# Side-chain substitutions in a minibinder against a winged helix protein

The target is a winged helix DNA-binding protein from Novosphingobium, and the sequence used may be one domain of it.

Target sequence: MGISGLFGEPAWDILLDVYIAQKSRREIQVSSVCIEAGVPSTTILRWLARLEQEGLIYRASDNVDGRRRYVRLTEAGNALMDRVLDALNVCE

The binder is a helical miniprotein of 90 residues.

Starting design: SLSRRQREELRKHLRFAFLLTLFEMVIDRSYREAREAIEHAAEEGREDERMRRAMRRIREEGLSPREAYRLIRKVFKKWFKEFLERIRSQ

Folding the sequences together gives this model.
């Protein structure tokens, strides 16, 4: 399975939402990603697993409530999002 | 300051930029993955006449994945520049 499997619609939306949350110093819970995506939660959970398999995100337990999981970008995920936004600037 | 419609358009453009970034990453890695990227670009831009013309040219002239990437990126750059000019003059 290669990176080309990430061309699907939800992958971008998930990565963008997590990126924005991290830039705003907010935690974003798995449940929040599912609700904001506007598609069935099972679909979003599958994409989260796929993005984690590709090394772009990871899921971690909430230190305060260990049953809550949140989503963060890995170093590679942050680099990818930076590169996407830089590509838009290069269009000038 | 962007309207709801403008924010939706911006997200569509950002989605295409994401696709192009992934496309660039696979060009030298796998011919199969590069061909898949072209197909995804065609589908994502299928309602845009310029993109449809680019896809026909890619097919008819037998462009390599790298040549296809350059053409698709060129179409996207003009598309995005025009969008930015519209929101500034809006």
């Amino acid at each position: 399975m290669g990176i080309s499997g990430l061309f699907g619609e939800p992958a971008w939306d998930i990565l963008l939402d997590v990126y924005i949350a991290q830039k705003s110093r907010r935690e974003i819970q798995v449940s929040s990603v599912c609700i904001e995506a506007g598609v069935p939660s099972t679909t979003i959970l599958r994409w989260l697993a796929r993005l984690e398999q590709e090394g772009l995100i990871y899921r971690a337990s909430d230190n305060v409530d260990g049953r809550r999981r949140y989503v963060r970008l890995t170093e590679a995920g942050n680099a990818l999002m930076d590169r996407v936004l830089d590509a838009l600037n290069v269009c000038e | 300051s962007l309207s709801r419609r403008q924010r939706e358009e911006l997200r569509k453009h950002l989605r295409f930029a994401f696709l192009l970034t992934l496309f660039e990453m696979v060009i030298d890695r796998s011919y199969r993955e590069a061909r898949e990227a072209i197909e995804h670009a065609a589908e994502e831009g299928r309602e845009d006449e310029r993109m449809r013309r680019a896809m026909r040219r890619i097919r008819e002239e037998g462009l390599s994945p790298r040549e296809a990437y350059r053409l698709i990126r060129k179409v996207f750059k003009k598309w995005f520049k025009e969008f930015l000019e519209r929101i500034r003059s809006q």

The site is a largely hydrophobic surface formed by the target's N-terminal stretch, including I3, F7 and W12, and its C-terminal helix, including L80, V84 and L88. Polar residues such as S4, E9 and R83 accompany them. Binder helices 1, 2 and 4 meet this surface.

All structures and effects described here come from computation, and none from experiment. Each design is compared with the working design, the best obtained up to that point.

## M25→Q

M25, in binder helix 1, only grazes the target's I3, L80 and R83. With glutamine there, the design scores below the starting sequence. No reliable binding pose emerges, so new contacts cannot be assigned. A polar amide may be a poor neighbour for I3 and L80, even at the margin of contact.

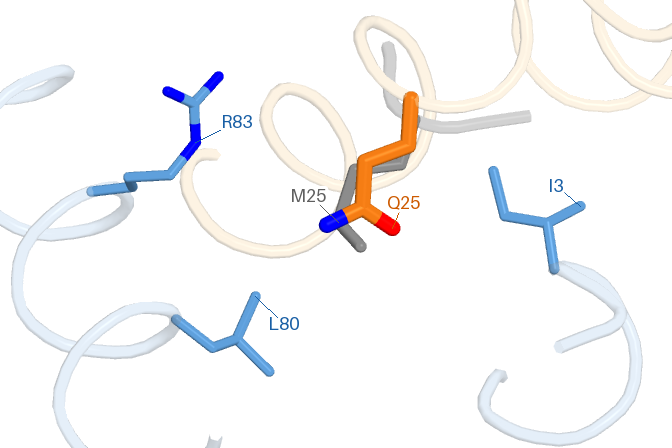
M25→Q beside target I3, L80 and R83, with the old side chain gray, the new one orange and target residues blue. Throughout, dashed lines are the polar contacts of just the one model drawn; a bond that most other predictions lack is treated as absent in the text.

## R15→F

Also in helix 1, R15 lies against the target's W12. Replacing it with phenylalanine is predicted to destabilize the complex. The binder can no longer be placed with confidence, which suggests that an aromatic ring with no polar group is insufficient here.

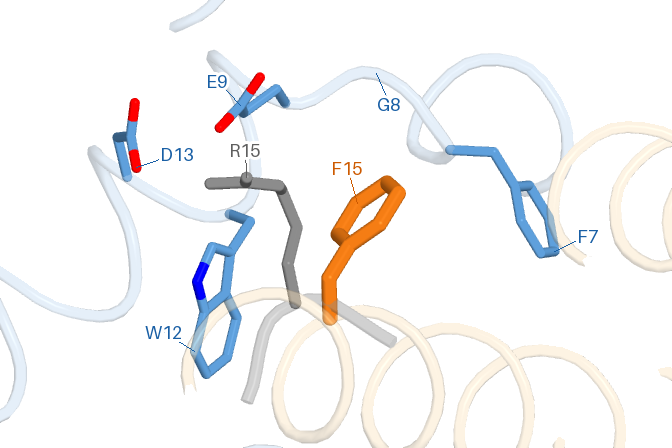
R15→F with target G8, E9 and W12.

## R15→Y and F80→H

This design replaces both R15, the neighbour of target W12, and F80 in binder helix 4, which rests on target L88 and C91. The modelled interaction gets stronger, and the pair enters the working design.

Y15 lies along the target's G8, E9 and W12 and hydrogen bonds to the G8 backbone, while H80 retains only the contact with L88. Elsewhere, binder R11 loses its salt bridge to target D13, and binder E44 comes close to the like-charged target E9. Tyrosine plausibly suits this spot by offering both a ring and a hydroxyl, but the gain cannot be apportioned between the substitutions.

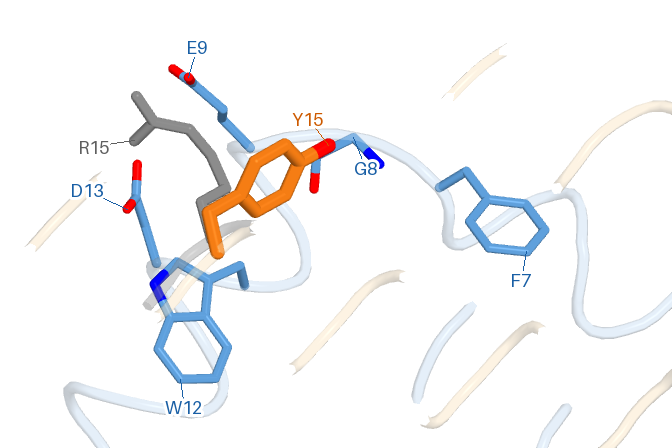
R15→Y with target G8, E9, W12 and D13.

## E33→G and H80→F

E33, in binder helix 2, touches target G2 and hydrogen bonds to the backbone of I3 and S4; binder H80 rests on target L88. With glycine and phenylalanine in their places, the design scores far below the working design. Its pose is uncertain. Both substitutions remove hydrogen-bonding groups, and glycine may also loosen the helix, so either could be responsible.

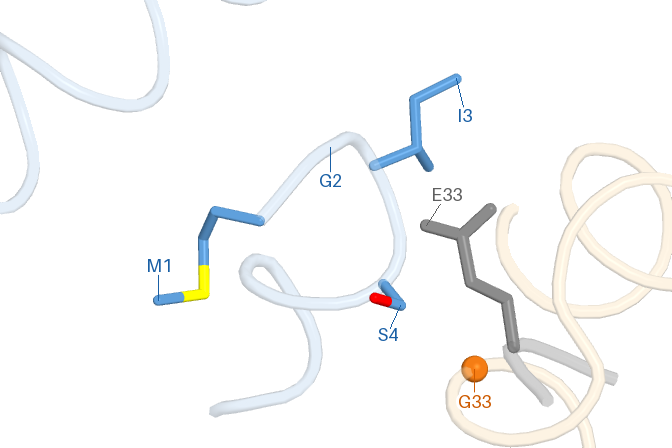
E33→G with target G2, I3 and S4.

## L14→A

In the working design, L14 of helix 1 contacts target L88. Shortening it to alanine is predicted to stabilize the complex, and the substitution is kept. A14 sits against target W12, while binder F76 loses its contact with L88. The small side chain may let helix 1 settle more comfortably against the bulky indole.

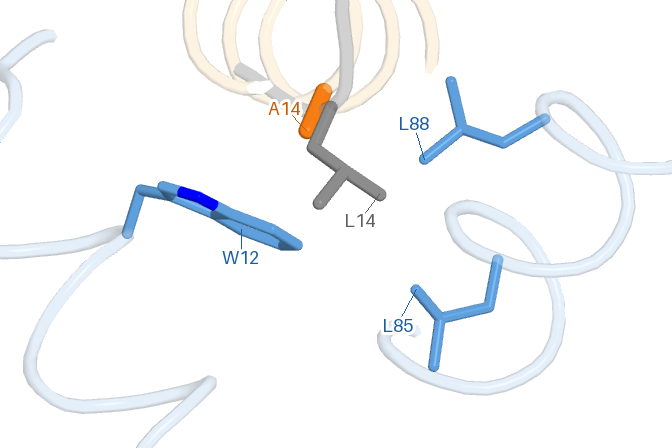
L14→A with target W12, L85 and L88.

## K77→Q

By this stage K77, in binder helix 4, has no persistent contact with the target. The glutamine variant scores above the working design and replaces it. Q77 makes no lasting contact either, although binder E36 now touches target S4. The contacts offer no clear explanation for the gain.

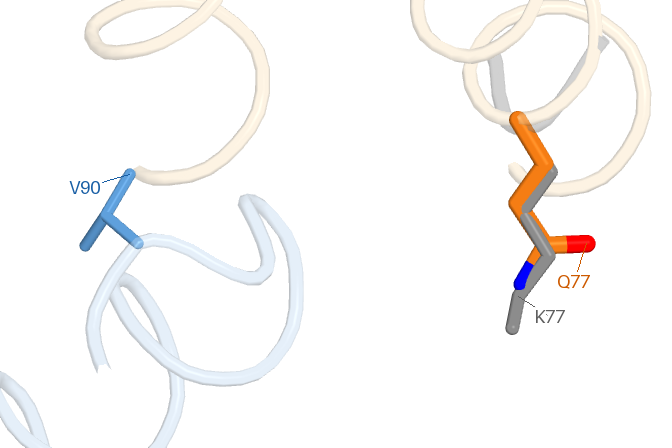
K77→Q with target V90.

## F18→Q

F18 projects from binder helix 1 into a cluster formed by target A11, W12, L15, L80 and V84. With glutamine, the modelled interaction gets much weaker, and the working design stands. No dependable pose remains. The ring probably acts as a hydrophobic anchor between the two parts of the site, a role that a smaller, polar side chain cannot fill.

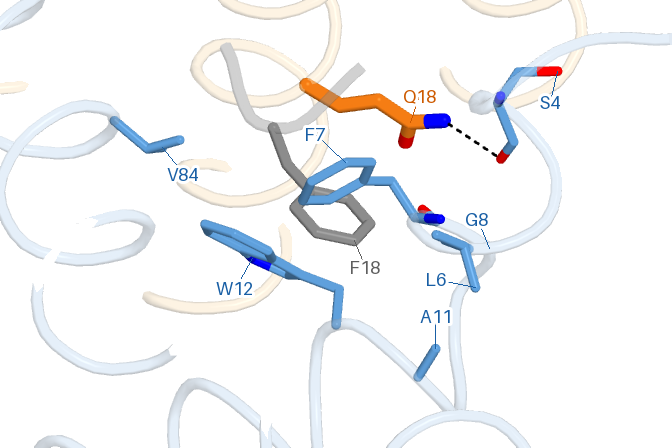
F18→Q with target F7, A11, W12 and V84.

## H80→F

Binder H80 now both rests on target L88 and hydrogen bonds to its backbone. Restoring phenylalanine, this time alone, is predicted to destabilize the complex severely. The model finds no convincing placement for the binder. Phenylalanine cannot form the hydrogen bond, which may be part of the reason, although the starting design does adopt a pose with F80.

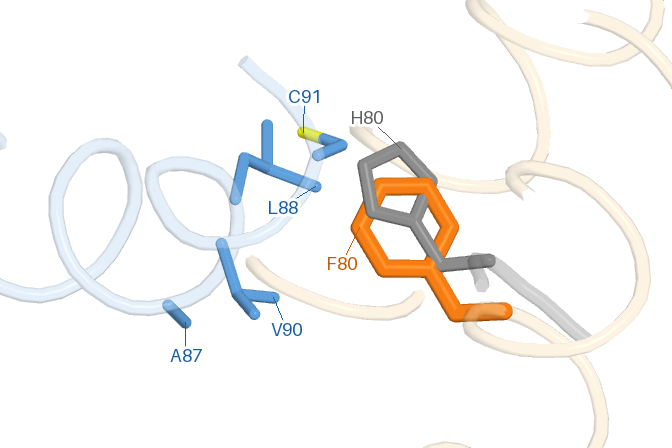
H80→F with target A87, L88 and C91.

## H80→W

Tryptophan is the next replacement for the histidine that touches and hydrogen bonds to target L88. This design scores far below the working design.

W80 preserves both interactions, so the hydrogen bond alone is not enough. The changes lie elsewhere: binder Y15 loses its bond to target G8, F18 leaves target L80, and L22 moves from target I3 to L80, while binder V26 and A34 reach target F7. The larger ring may disturb the seating of the other helices.

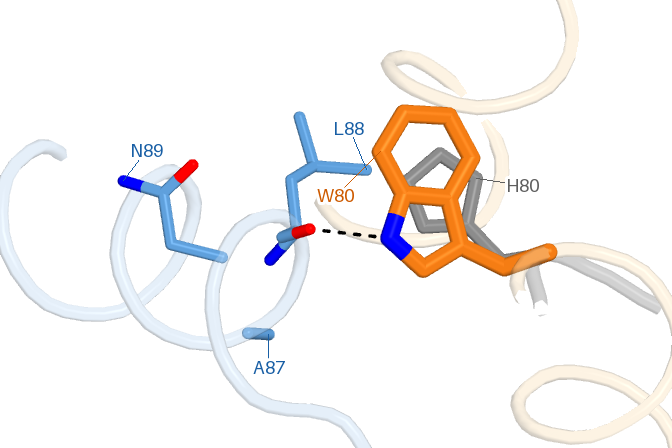
H80→W with target A87, L88 and N89.

## A14→V and E33→D

Binder A14 adjoins target W12, and binder E33 hydrogen bonds to the backbone of target I3. When they become valine and aspartate, the modelled interaction gets much weaker.

V14 touches both W12 and L88, whereas D33 contacts I3 without the hydrogen bond. Binder L22 also loses I3, and a salt bridge that binder R11 had formed with target E9 disappears. Aspartate may be too short and the branched valine too bulky, but their effects are not separated.

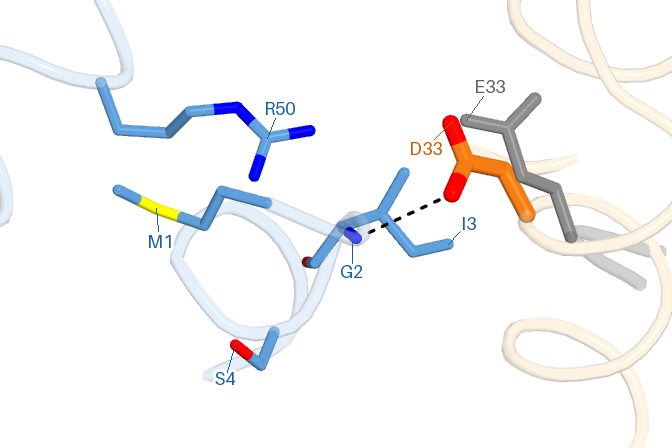
E33→D with target G2, I3 and S4.

## A14→L and Y15→R

Both starting residues return here, replacing the alanine beside target W12 and the tyrosine that spans target G8, E9 and W12. The double reversion is predicted to destabilize the complex substantially.

L14 contacts W12 and L88. R15 stays on W12 and forms a salt bridge with E9, but the bond to the G8 backbone is gone, as is binder R11's bridge to E9. Binder F18 loses target A11, and binder A37 loses target F7. The new ion pair may simply displace an existing one while the tyrosine's fit is sacrificed.

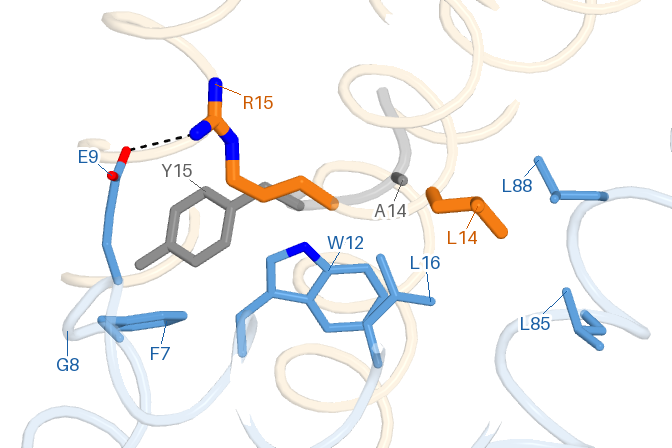
Y15→R and A14→L with target G8, E9, W12 and L88.

## A17→R

A17, in binder helix 1, sits against target L88. The arginine variant scores far below the working design. The binder shifts, bringing R17 onto target V84 and breaking the contacts of binder R11 with E9, Y15 with G8 and T21 with V84. Binder E33 now pairs with target R50, but binder R29 approaches that same positive charge. There is probably too little room for a long, charged side chain in the original pose.

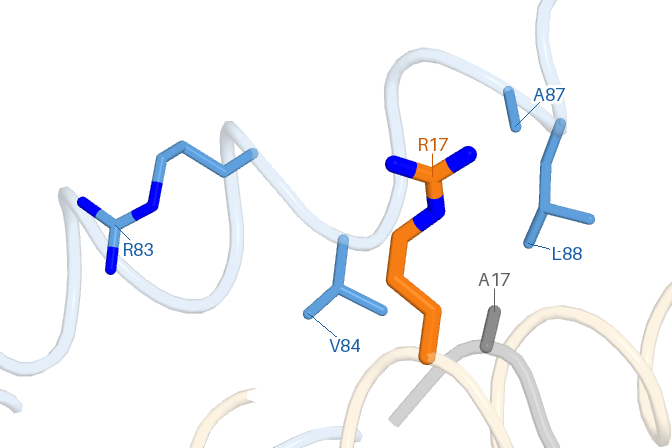
A17→R with target R83, V84, A87 and L88.

## A14→L

Leucine alone now replaces the binder alanine next to target W12. The modelled interaction gets weaker. L14 reaches L88 as well as W12, and binder F76 regains L88, but binder F18 loses target L80 and E36 loses target S4. Bulk here seems to add local contact at the expense of fit elsewhere. The loss is smaller than with A14→L and Y15→R together, implying that removing the tyrosine carries its own cost.

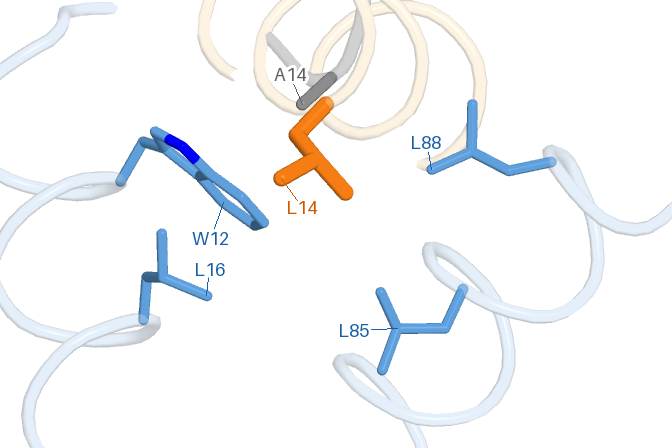
A14→L with target W12, L85 and L88.

## A14→K and E33→P

This design alters binder A14, beside target W12, and binder E33, which bonds to the target I3 backbone. It scores far below the working design, and no pose can be trusted. Lysine brings bulk and charge to a hydrophobic spot, while proline removes the carboxylate and may distort helix 2. Either could account for the loss.

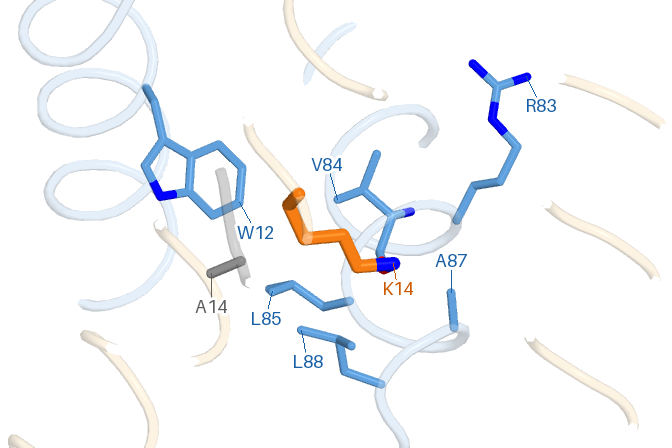
A14→K with target W12, V84 and L88.

## E44→A and R70→E

E44, in binder helix 2, lies near the similarly negative target E9, while R70 in helix 4 has no steady partner on the target. Together, the substitutions are predicted to stabilize the complex, and both join the working design.

Neither new residue makes lasting contact with the target. Binder Y15 gains a hydrogen bond to the E9 backbone, and binder E33 bonds to both the backbone and side chain of target S4, although some packing by binder F18, L19 and E36 is lost. Relief of charge repulsion is a plausible cause, but a contribution from R70→E cannot be excluded.

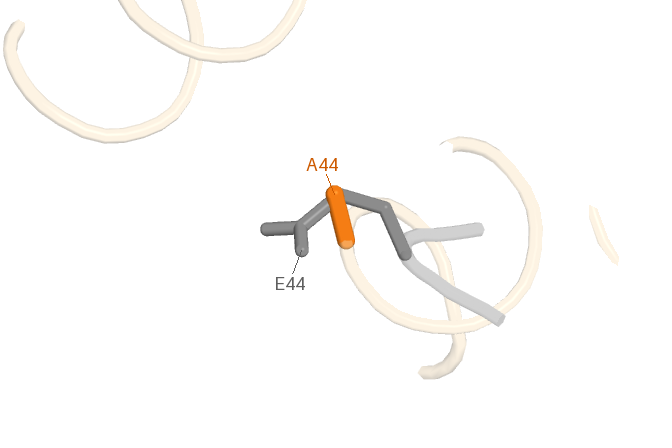
E44→A, with no target residue near enough to be drawn.

## E33→W

Binder E33 now hydrogen bonds to the backbone of target I3 and S4 and to the S4 side chain. With tryptophan, the design scores below the working design. W33 lies against G2 and S4 without these bonds, and binder E36 loses target F7. Added surface apparently does not compensate for the missing carboxylate.

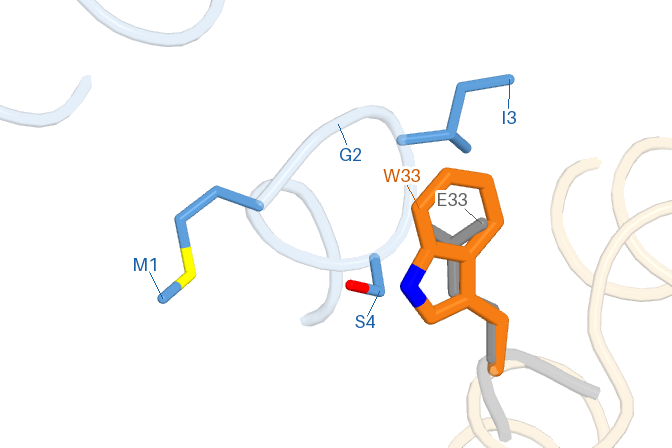
E33→W with target G2, I3 and S4.

## The resulting design

The best design carries L14→A, R15→Y, E44→A, R70→E, K77→Q and F80→H. It scores far above the starting design, and its interface is predicted with confidence.

Final design: SLSRRQREELRKHAYFAFLLTLFEMVIDRSYREAREAIEHAAEAGREDERMRRAMRRIREEGLSPREAYELIRKVFQKWHKEFLERIRSQ

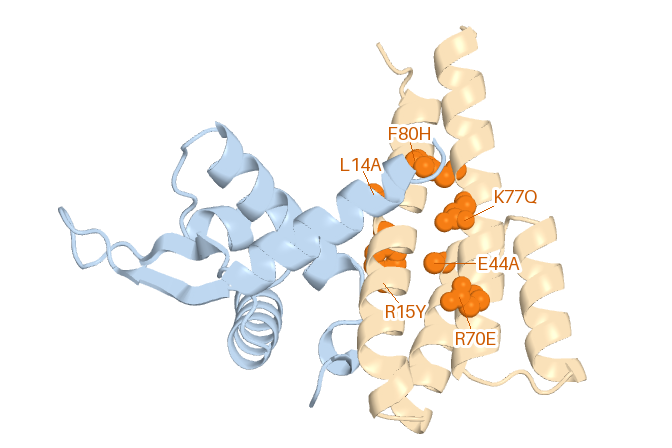
The final complex, with the target pale blue, the binder pale orange and side chains that differ from the start as orange spheres.

## What the target asks of a binder

The predictions favor a hydrophobic face on binder helix 1. F18 anchors it against target A11, W12, L15 and V84, while L22, M25 and V26 cover target I3. Alanine is preferred at binder positions 14 and 17, beside target W12 and L88. In the model, binder E24 adds a salt bridge to target R83, and E36, A37 and H40 surround target F7, though these contacts are not tested directly.

Around this core, the favored side chains hydrogen bond to the target's backbone: tyrosine at binder position 15 to G8 and E9, glutamate at 33 to I3 and S4, and histidine at 80 to L88. The predictions argue against glutamine at 18 or 25, larger residues at 14 or 17, phenylalanine or tryptophan at 80, replacement of E33 and, more tentatively, a negative charge at 44 near target E9.